# A minibinder on the sheet of a bacterial cupin

The binder covers a largely hydrophobic face of a bacterial Cupin type-2 domain-containing protein. This surface consists of β-strands bearing aromatic and aliphatic side chains, bordered by the target's N-terminal segment and its C-terminal end. The binder is a three-helix miniprotein of 73 residues.

Target sequence: MKNLFDKKNIDWSKEISEILATGSNVRVERIVSTGQSSPKDFWYDQEEFEWVCVIQGEGIIDWADGARRTLKVGDWVLISPHEKHRVSSTTKEPPCIWLAFFWKE

Starting binder sequence: SSSEAVRSFLRNAEENMELFAEVIAEQSDEALERLAEIASSLGNEEIAEFFARLAELAREKRERKRREEEGSS

Predicted complex (target, then binder):
């Protein structure tokens, strides 16, 4: 029995990513942050489309063009391939939990 | 536009409905209740509808498995 909200696989010193399912061109991940944020000057630049939703806590995503979204439980964003973004803040208590769907077309 | 990106997400998610339903069907009752509450607040009717359909499929998988385990009728 699994629980997306339990404290298993939480590392209070770093972000943990867990693959929940993998298909031919998709994957589903559970990502847990405990106050971590992207390193200075780091930007994700990924090949996949991504739909990511906060299911616990809060997080802030920045885009290289200056856009910023504060995400609370139930908030989501869509990220296109090569859309540079970073996580600038996450809550520690409670841990910030993301549910993410990645796919390619 | 953002609606095109949402349609791309939904198309891909629909194609992989069974895989997503397995992830949801493995969750505890407590986790499912929290996920249902979150789904009601997603702010996009089509995405919320997809997750409602996903939850129903997952519920059916759990019910069928439970009936098979009881082994009586």
């Amino acid at each position: 029995m699994k629980n997306l909200f339990d404290k298993k696989n939480i590392d209070w010193s770093k972000e943990i990513s867990e693959i929940l399912a993998t298909g031919s061109n998709v994957r589903v991940e559970r990502i847990v942050s405990t106050g971590q944020s992207s390193p200075k000057d780091f930007w994700y630049d990924q090949e996949e489309f991504e739909w990511v939703c906060v299911i616990q806590g809060e997080g802030i995503i920045d885009w290289a063009d200056g856009a910023r979204r504060t995400l609370k439980v139930g908030d989501w964003v869509l990220i296109s391939p090569h859309e540079k973004h970073r996580v600038s803040s996450t809550t520690k208590e409670p841990p910030c939990i993301w549910l993410a769907f990645f796919w390619k077309e | 536009s953002s609606s095109e990106a949402v349609r791309s997400f939904l198309r891909n998610a629909e194609e992989n409905m069974e895989l997503f339903a397995e992830v949801i069907a493995e969750q505890s009752d407590e986790a499912l209740e929290r996920l249902a509450e979150i789904a009601s607040s997603l702010g996009n009717e089509e995405i919320a509808e997809f997750f409602a359909r996903l939850a129903e499929l997952a519920r059916e998988k759990r019910e069928r498995k439970r009936r098979e385990e009881e082994g009586s009728s």

All structures and binding changes here are computed by a model that assesses predicted interfaces; none is measured. Each trial makes replacements in the template, the best binder up to that point, and is compared with it.

## The rim of the site

In trial 1, p.Ser28Ala with p.Arg34Ser renders the binder far less sticky in the prediction. In the template, binder Ser28 forms a backbone hydrogen bond with target Lys2, while binder Arg34 lies against target Phe5 and hydrogen-bonds to Gln56. The variant cannot be placed reliably. Serine is probably too short to do the arginine's job, but the effects of the replacements cannot be separated.

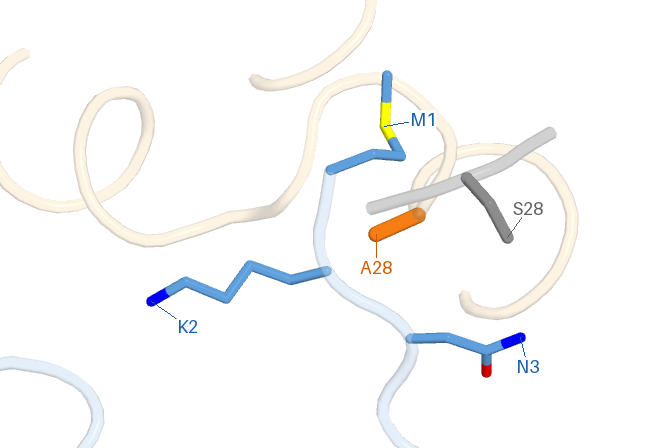
p.Ser28Ala near target Met1, Lys2 and Asn3, overlaid on the template's pose, with the old side chain gray, the new one orange and target residues blue. Only one of the repeated predictions is pictured each time, with dashes for its possible hydrogen bonds; the text follows the consensus of the predictions, so the two can differ.

Carrying p.Asn16Asp and p.Leu42Gln in trial 2, the binder is predicted to bind far worse than the template. In helix 1, Asp16 trades packing against target Val26 for contact with Gly23 and hydrogen bonds along target Ser24 to Val26. Loop residue Gln42 still touches target Trp76 but loses the leucine's backbone hydrogen bond to it and the contact with Gly74. Helix 2 also sheds contacts with target Asn3, Phe5 and Gln56. The new hydrogen bonds apparently do not compensate.

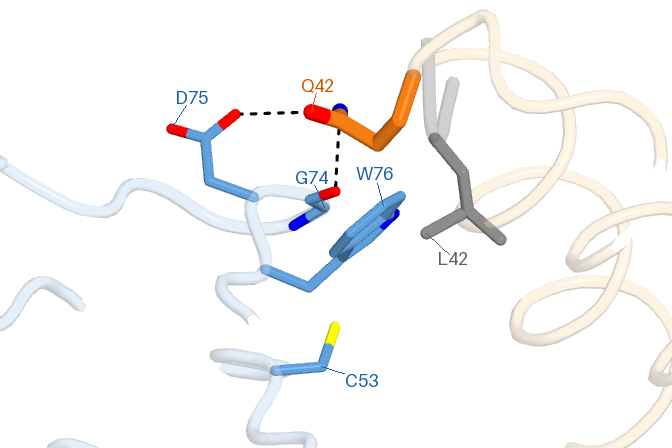
p.Leu42Gln beside target Cys53, Gly74, Asp75 and Trp76.

In trial 3, p.Ala5Pro leaves predicted binding essentially unchanged. Alanine and proline both rest against target Leu78. Proline is often tolerated near the start of a helix, as here, but it reaches no new partner, and the template stays.

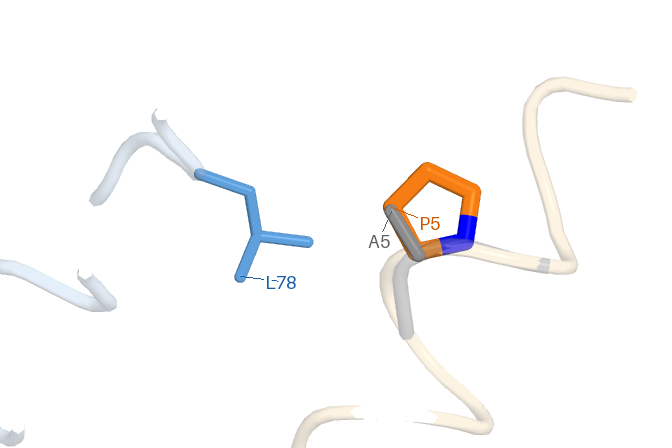
p.Ala5Pro next to target Leu78.

The p.Gln27Leu variant of trial 4 is predicted to underperform the template by a wide margin. In the loop after helix 1, binder Gln27 touches target Lys2 and Leu4 and hydrogen-bonds to the Leu4 backbone. Leucine contacts target Leu4 and Ile55, but its side chain cannot make that bond. The binder shifts, gaining contacts with target Phe49 and Glu105 while helix 1 loses others with Leu20, Thr22 and Phe101. The glutamine's amide may hold the binder in register.

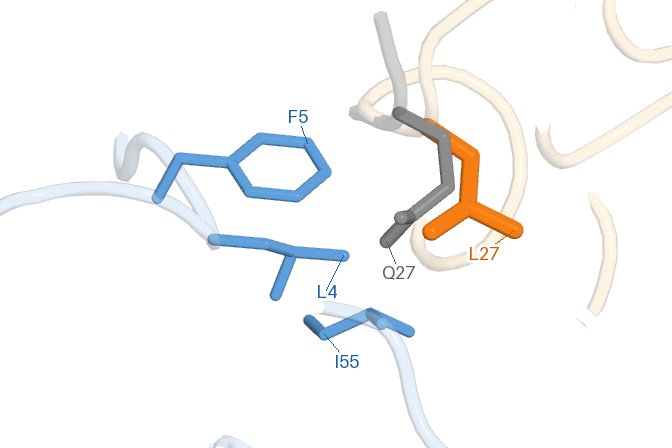
p.Gln27Leu with target Leu4, Phe5 and Ile55, the old binder superposed on the new pose.

## Helix 1 across the strands

In trial 5, the p.Leu19Ala variant's modelled grip is much looser than before. Binder Leu19 covers target Ala21 and Thr22, and with alanine the model finds no dependable binding arrangement. A methyl group is probably too short to reach this strand.

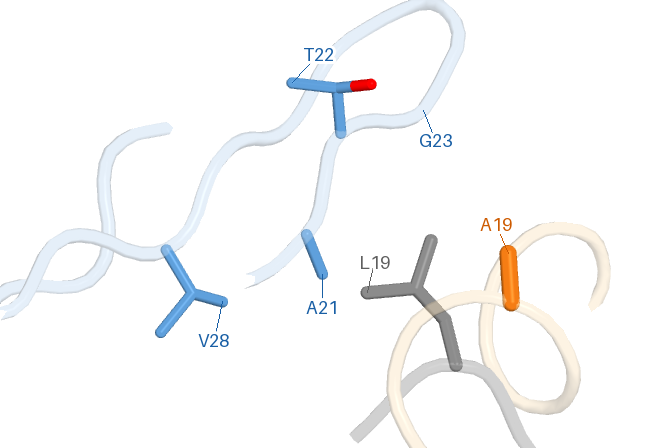
p.Leu19Ala opposite target Ala21, Thr22, Gly23 and Val28.

Trial 6 examines p.Phe9Tyr, which greatly diminishes predicted binding. Binder Phe9 nestles among target Trp51, Leu78, Phe101 and Trp103, and the variant's position on the target is uncertain. Tyrosine adds only a hydroxyl, which suggests that this hydrophobic pocket lacks either the room or a hydrogen-bonding partner for it.

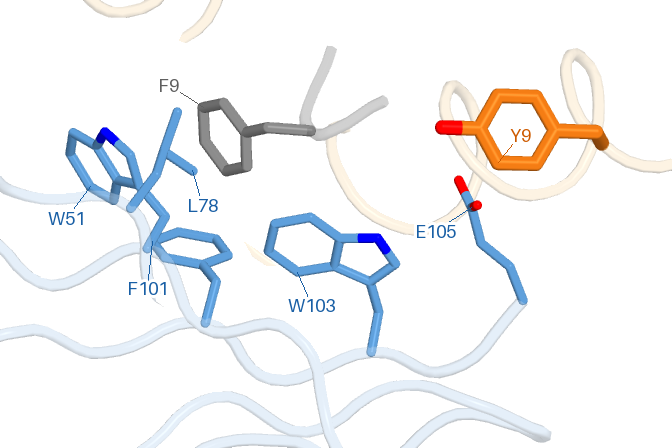
p.Phe9Tyr, overlaid on the template's pose, among target Trp51, Leu78, Phe101, Trp103 and Glu105.

## Around the target's N-terminal segment

In trial 7, p.Glu26Lys with p.Phe51Asn makes the modelled binder far less sticky. Binder Glu26 holds target Lys2 through a salt bridge and a backbone hydrogen bond, whereas lysine only grazes Met1 and Lys2. In helix 3, binder Phe51 meets target Trp51 and Phe101, whereas asparagine keeps no lasting contact. Binder Gln27 also loses target Lys2, and binder Leu42 its bond to Trp76. Charge repulsion, lost aromatic packing or both could be responsible.

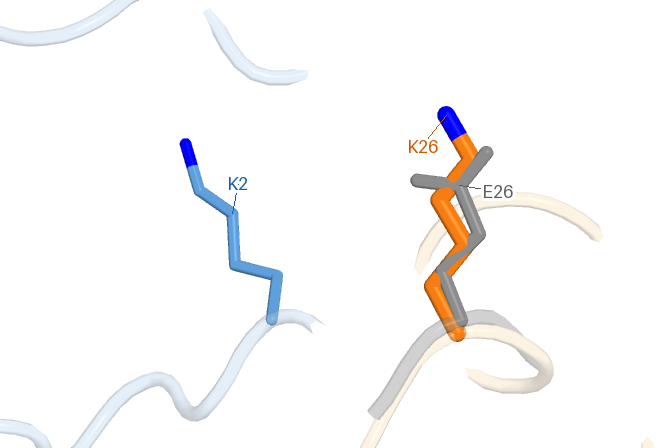
p.Glu26Lys beside target Lys2.

With p.Ser28Tyr in trial 8, the binder is expected to bind far worse than the template. The serine's backbone pairs with that of target Lys2, and the variant has no trustworthy placement. A bulky ring may crowd a loop that has to lie so close to the target's main chain.

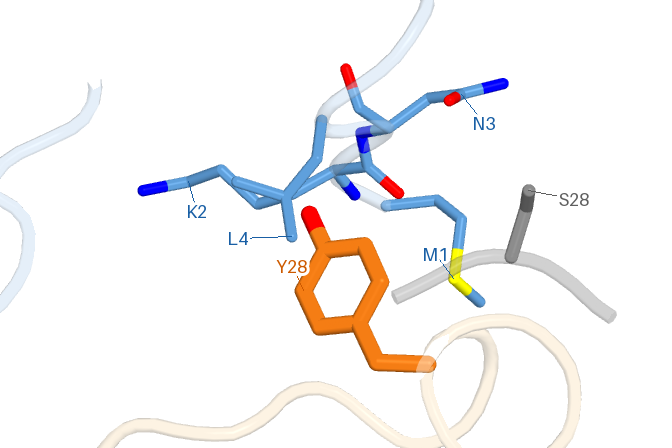
p.Ser28Tyr, overlaid on the template's pose, near target Met1, Lys2, Asn3 and Leu4.

In trial 9, p.Ala31Leu sharply weakens predicted binding. In helix 2, Ala31 sits against target Asn3 and Phe5, and with leucine the model cannot settle on a complex. The alanine likely fills the available space already, so a larger side chain would push the surfaces apart.

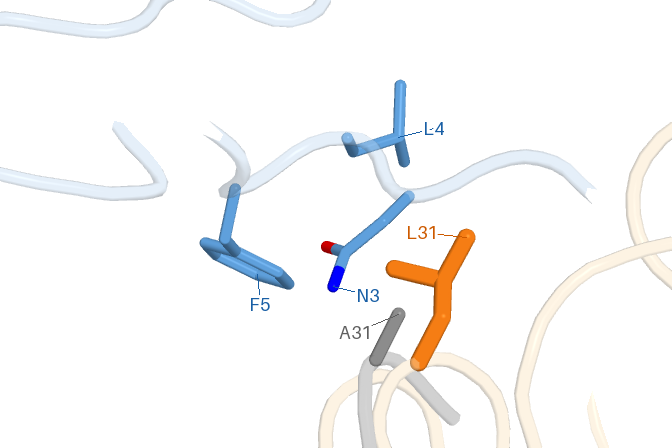
p.Ala31Leu, overlaid on the template's pose, against target Asn3, Leu4 and Phe5.

## The aromatic patch

The predicted binding of the p.Leu42Ser variant in trial 10 falls far short of the template's. Binder Leu42 covers target Gly74 and Trp76, while serine offers only a hydrogen bond to Trp76. Binder Ser8 gains target Phe49, but binder Asn16 loses Val26 and binder Arg34 loses Gln56. Together with the glutamine in trial 2, this suggests that position 42 needs nonpolar bulk.

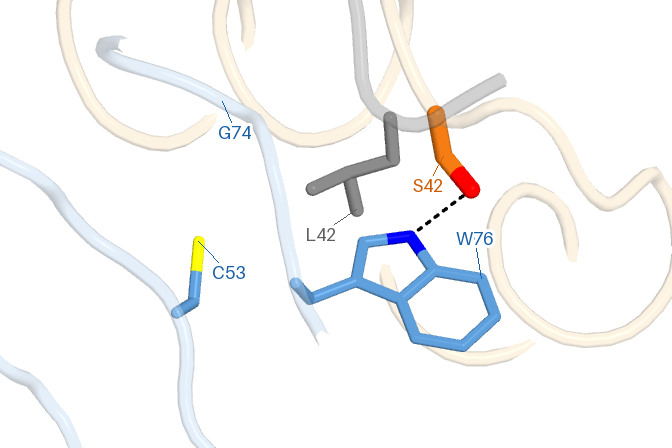
p.Leu42Ser beside target Cys53, Gly74 and Trp76.

With p.Phe9Thr and p.Asn12Leu in trial 11, the computed grip is far looser than before. The template's Phe9 fills the aromatic pocket, and its Asn12 leans on target Trp103 one helical turn away. No reliable complex emerges for the variant. Threonine would leave much of the pocket empty, a plausible cause, although the leucine may contribute too.

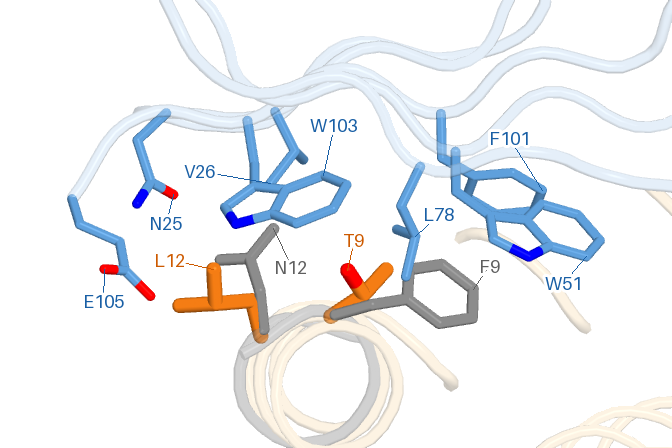
p.Phe9Thr and p.Asn12Leu, overlaid on the template's pose, with target Asn25, Val26, Trp51, Leu78, Phe101, Trp103 and Glu105.

Trial 12 examines p.Arg34Gln with p.Ile47Tyr, and predicted binding is greatly diminished. In the template, Arg34 reaches target Phe5 and Gln56, and Ile47 in helix 3 lies against target Trp76. The model cannot place the variant with any certainty. Glutamine may be too short or tyrosine too large, and neither is tested alone.

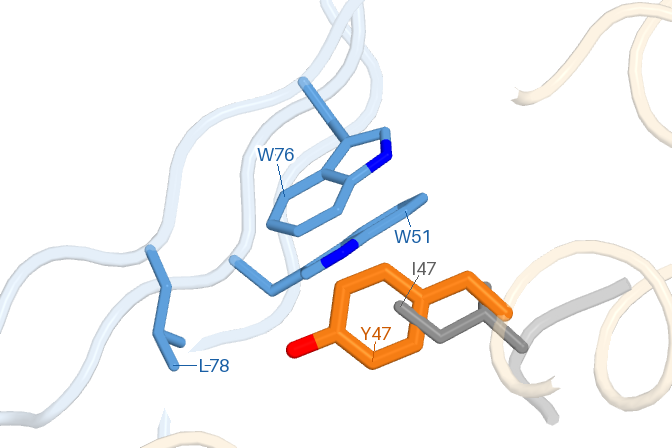
p.Ile47Tyr near target Trp51, Trp76 and Leu78.

In trial 13, p.Ala5Leu renders the binder stickier in the model. Leucine keeps the alanine's contact with target Leu78 and extends to Phe49. It probably buries hydrophobic surface that the compact alanine and proline leave uncovered. This variant becomes the template.

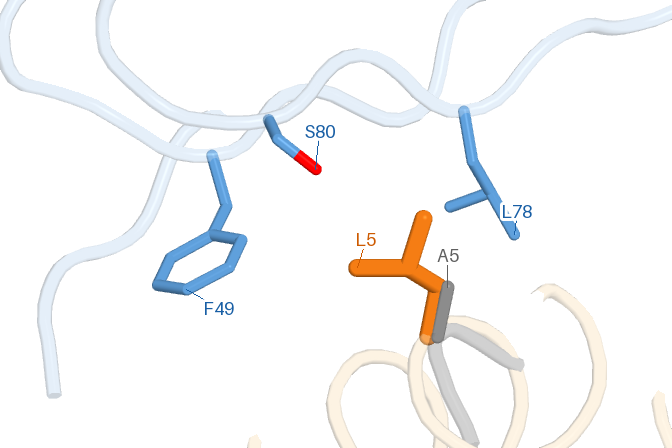
p.Ala5Leu with target Phe49, Leu78 and Ser80.

Carrying p.Asn12Ala and p.Phe20Met in trial 14, the binder is predicted to bind better than the new template. Binder Asn12 touches only target Trp103, while alanine touches Phe101 as well. Binder Phe20 contacts target Val26, Val28 and Phe101, while methionine keeps only Phe101. Smaller or more flexible side chains may let helix 1 settle against the aromatic rings, but the contacts do not fully explain the gain, and neither replacement can be credited alone. Both join p.Ala5Leu in the template.

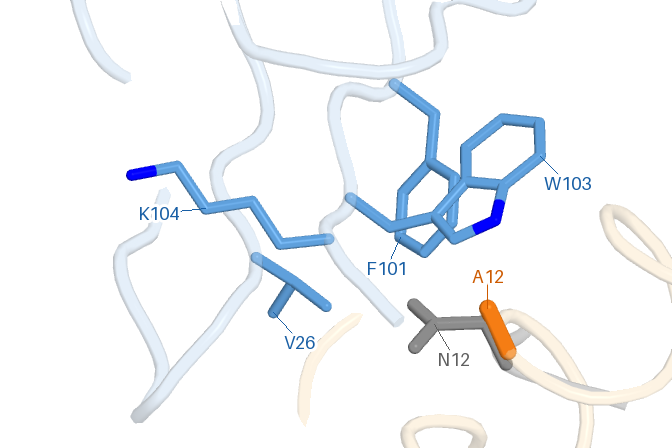
p.Asn12Ala with target Val26, Phe101, Trp103 and Lys104.

## The binder's loops and flanks

In trial 15, p.Ser28Thr with p.Leu42Phe leaves predicted binding about the same. Threonine, small and polar like serine, preserves the backbone bond to target Lys2. Phenylalanine keeps target Gly74 and Trp76 and adds Trp51 and Cys53, though the leucine's backbone bond to Trp76 is absent. The broader contact brings no net benefit, and the template stays.

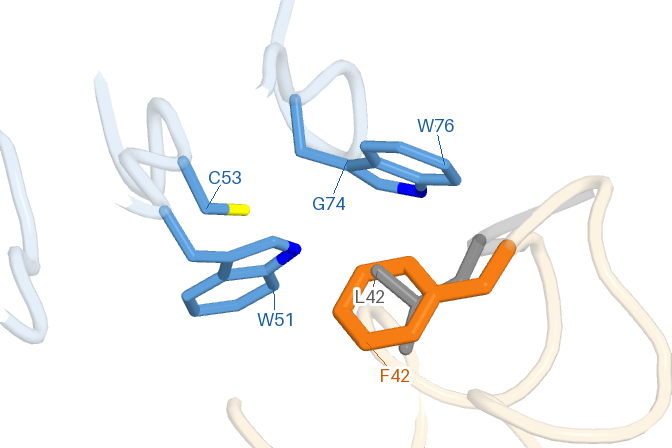
p.Leu42Phe among target Trp51, Cys53, Gly74 and Trp76.

The p.Arg64Glu variant of trial 16 parallels the template in predicted binding. Neither side chain at this helix 3 position stays in touch with the target, which probably explains why reversing the charge matters so little. It is not carried forward.

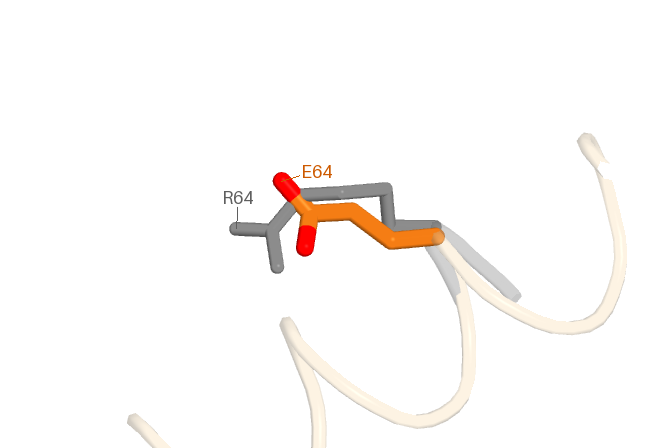
p.Arg64Glu, with no target residue close enough to be drawn.

With p.Leu42Phe and p.Asn44His in trial 17, the modelled grip is neither appreciably tighter nor looser. Phenylalanine again adds target Trp51 and Cys53, this time retaining the backbone bond to Trp76. In the same loop, histidine rests on target Trp76 just as asparagine does. The contacts do not explain why the extra packing yields no gain, and neither replacement is kept.

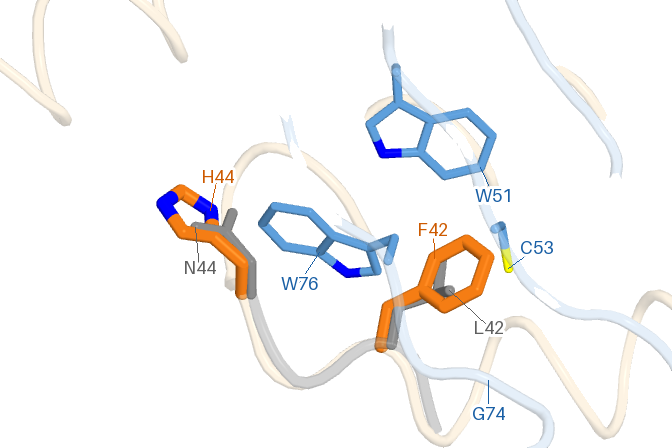
p.Leu42Phe and p.Asn44His with target Trp51, Cys53, Gly74 and Trp76.

Trial 18 examines p.Ser2Gln with p.Ser41Thr, and predicted binding is largely unaffected. Binder Ser2 has no persistent partner, and glutamine only brushes target Trp76 and Leu78. At the end of helix 2, serine and threonine alike skim target Val73 and Gly74. Binder Leu42 loses its packing against Trp76 without evident cost. Both replacements appear peripheral, and the template stays.

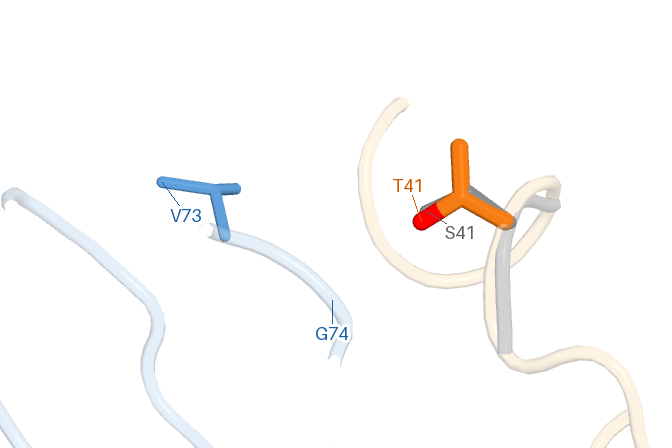
p.Ser41Thr beside target Val73 and Gly74.

In trial 19, p.Gln27Trp with p.Ser28Met makes the binder far less sticky in the prediction. Tryptophan touches target Leu4, Leu20 and Arg30 but gives up the glutamine's Lys2 contact and its bond to the Leu4 backbone. Methionine loses the serine's backbone pairing with target Lys2. Helix 2 gains target Gly74 but loses contacts with Asn3 and Phe5. As in trials 4 and 8, a larger or greasier residue in this loop seems to disturb the hold on the target's N-terminal segment.

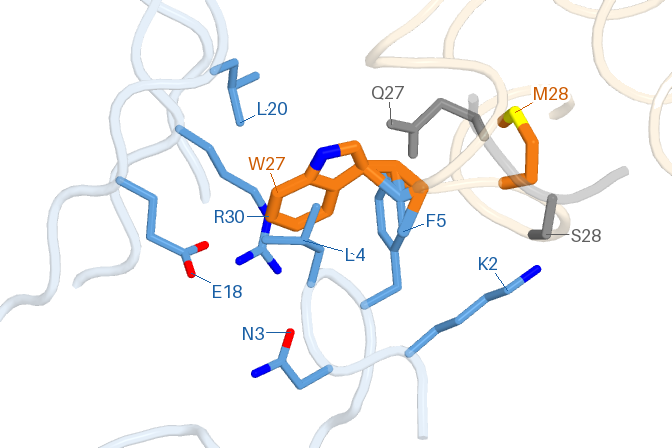
p.Gln27Trp and p.Ser28Met with target Lys2, Asn3, Leu4, Phe5, Glu18, Leu20 and Arg30.

## The whole interface

The best design is the template from trial 14, carrying p.Ala5Leu, p.Asn12Ala and p.Phe20Met. It is predicted to bind far better than the starting binder, and its interface is modelled with confidence.

Final binder sequence: SSSELVRSFLRAAEENMELMAEVIAEQSDEALERLAEIASSLGNEEIAEFFARLAELAREKRERKRREEEGSS

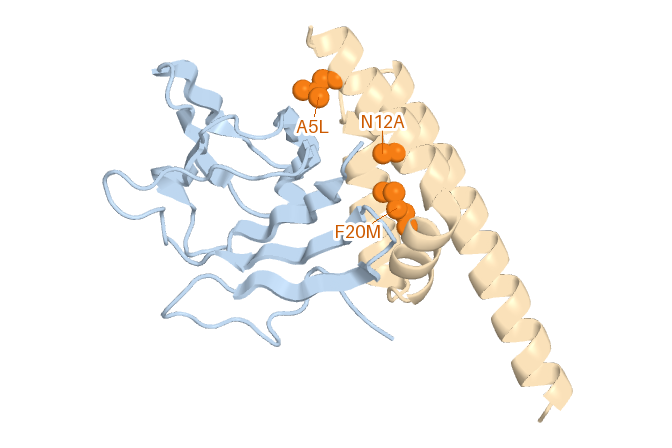
The final complex, with the target pale blue, the binder pale orange and the side chains that differ from the start as orange spheres.

Over the target's strands, the predictions favor hydrophobic side chains of well-matched size. Binder position 9 suits phenylalanine, rather than tyrosine, in the pocket of target Trp51, Leu78, Phe101 and Trp103. Position 5 benefits from a leucine that reaches target Phe49, and position 19 does better with leucine than alanine over target Ala21 and Thr22. Binder Ala12 and Met20 are favored as a pair against target Phe101. Position 42 accepts leucine or phenylalanine beside target Trp76, while variants with a polar residue there fare poorly.

Along the target's N-terminal segment, the predictions favor backbone hydrogen bonds and a close fit: glutamine at binder position 27, serine or threonine at 28, and alanine at 31. Binder Glu26, Arg34, Ile47 and Phe51 also seem worth keeping, although the evidence comes only from paired replacements. The changes to avoid are added bulk against the target's N-terminal segment, loss of the Gln27 amide, and shrinking the binder's large hydrophobic anchors at positions 9, 19 and 42 or making them polar.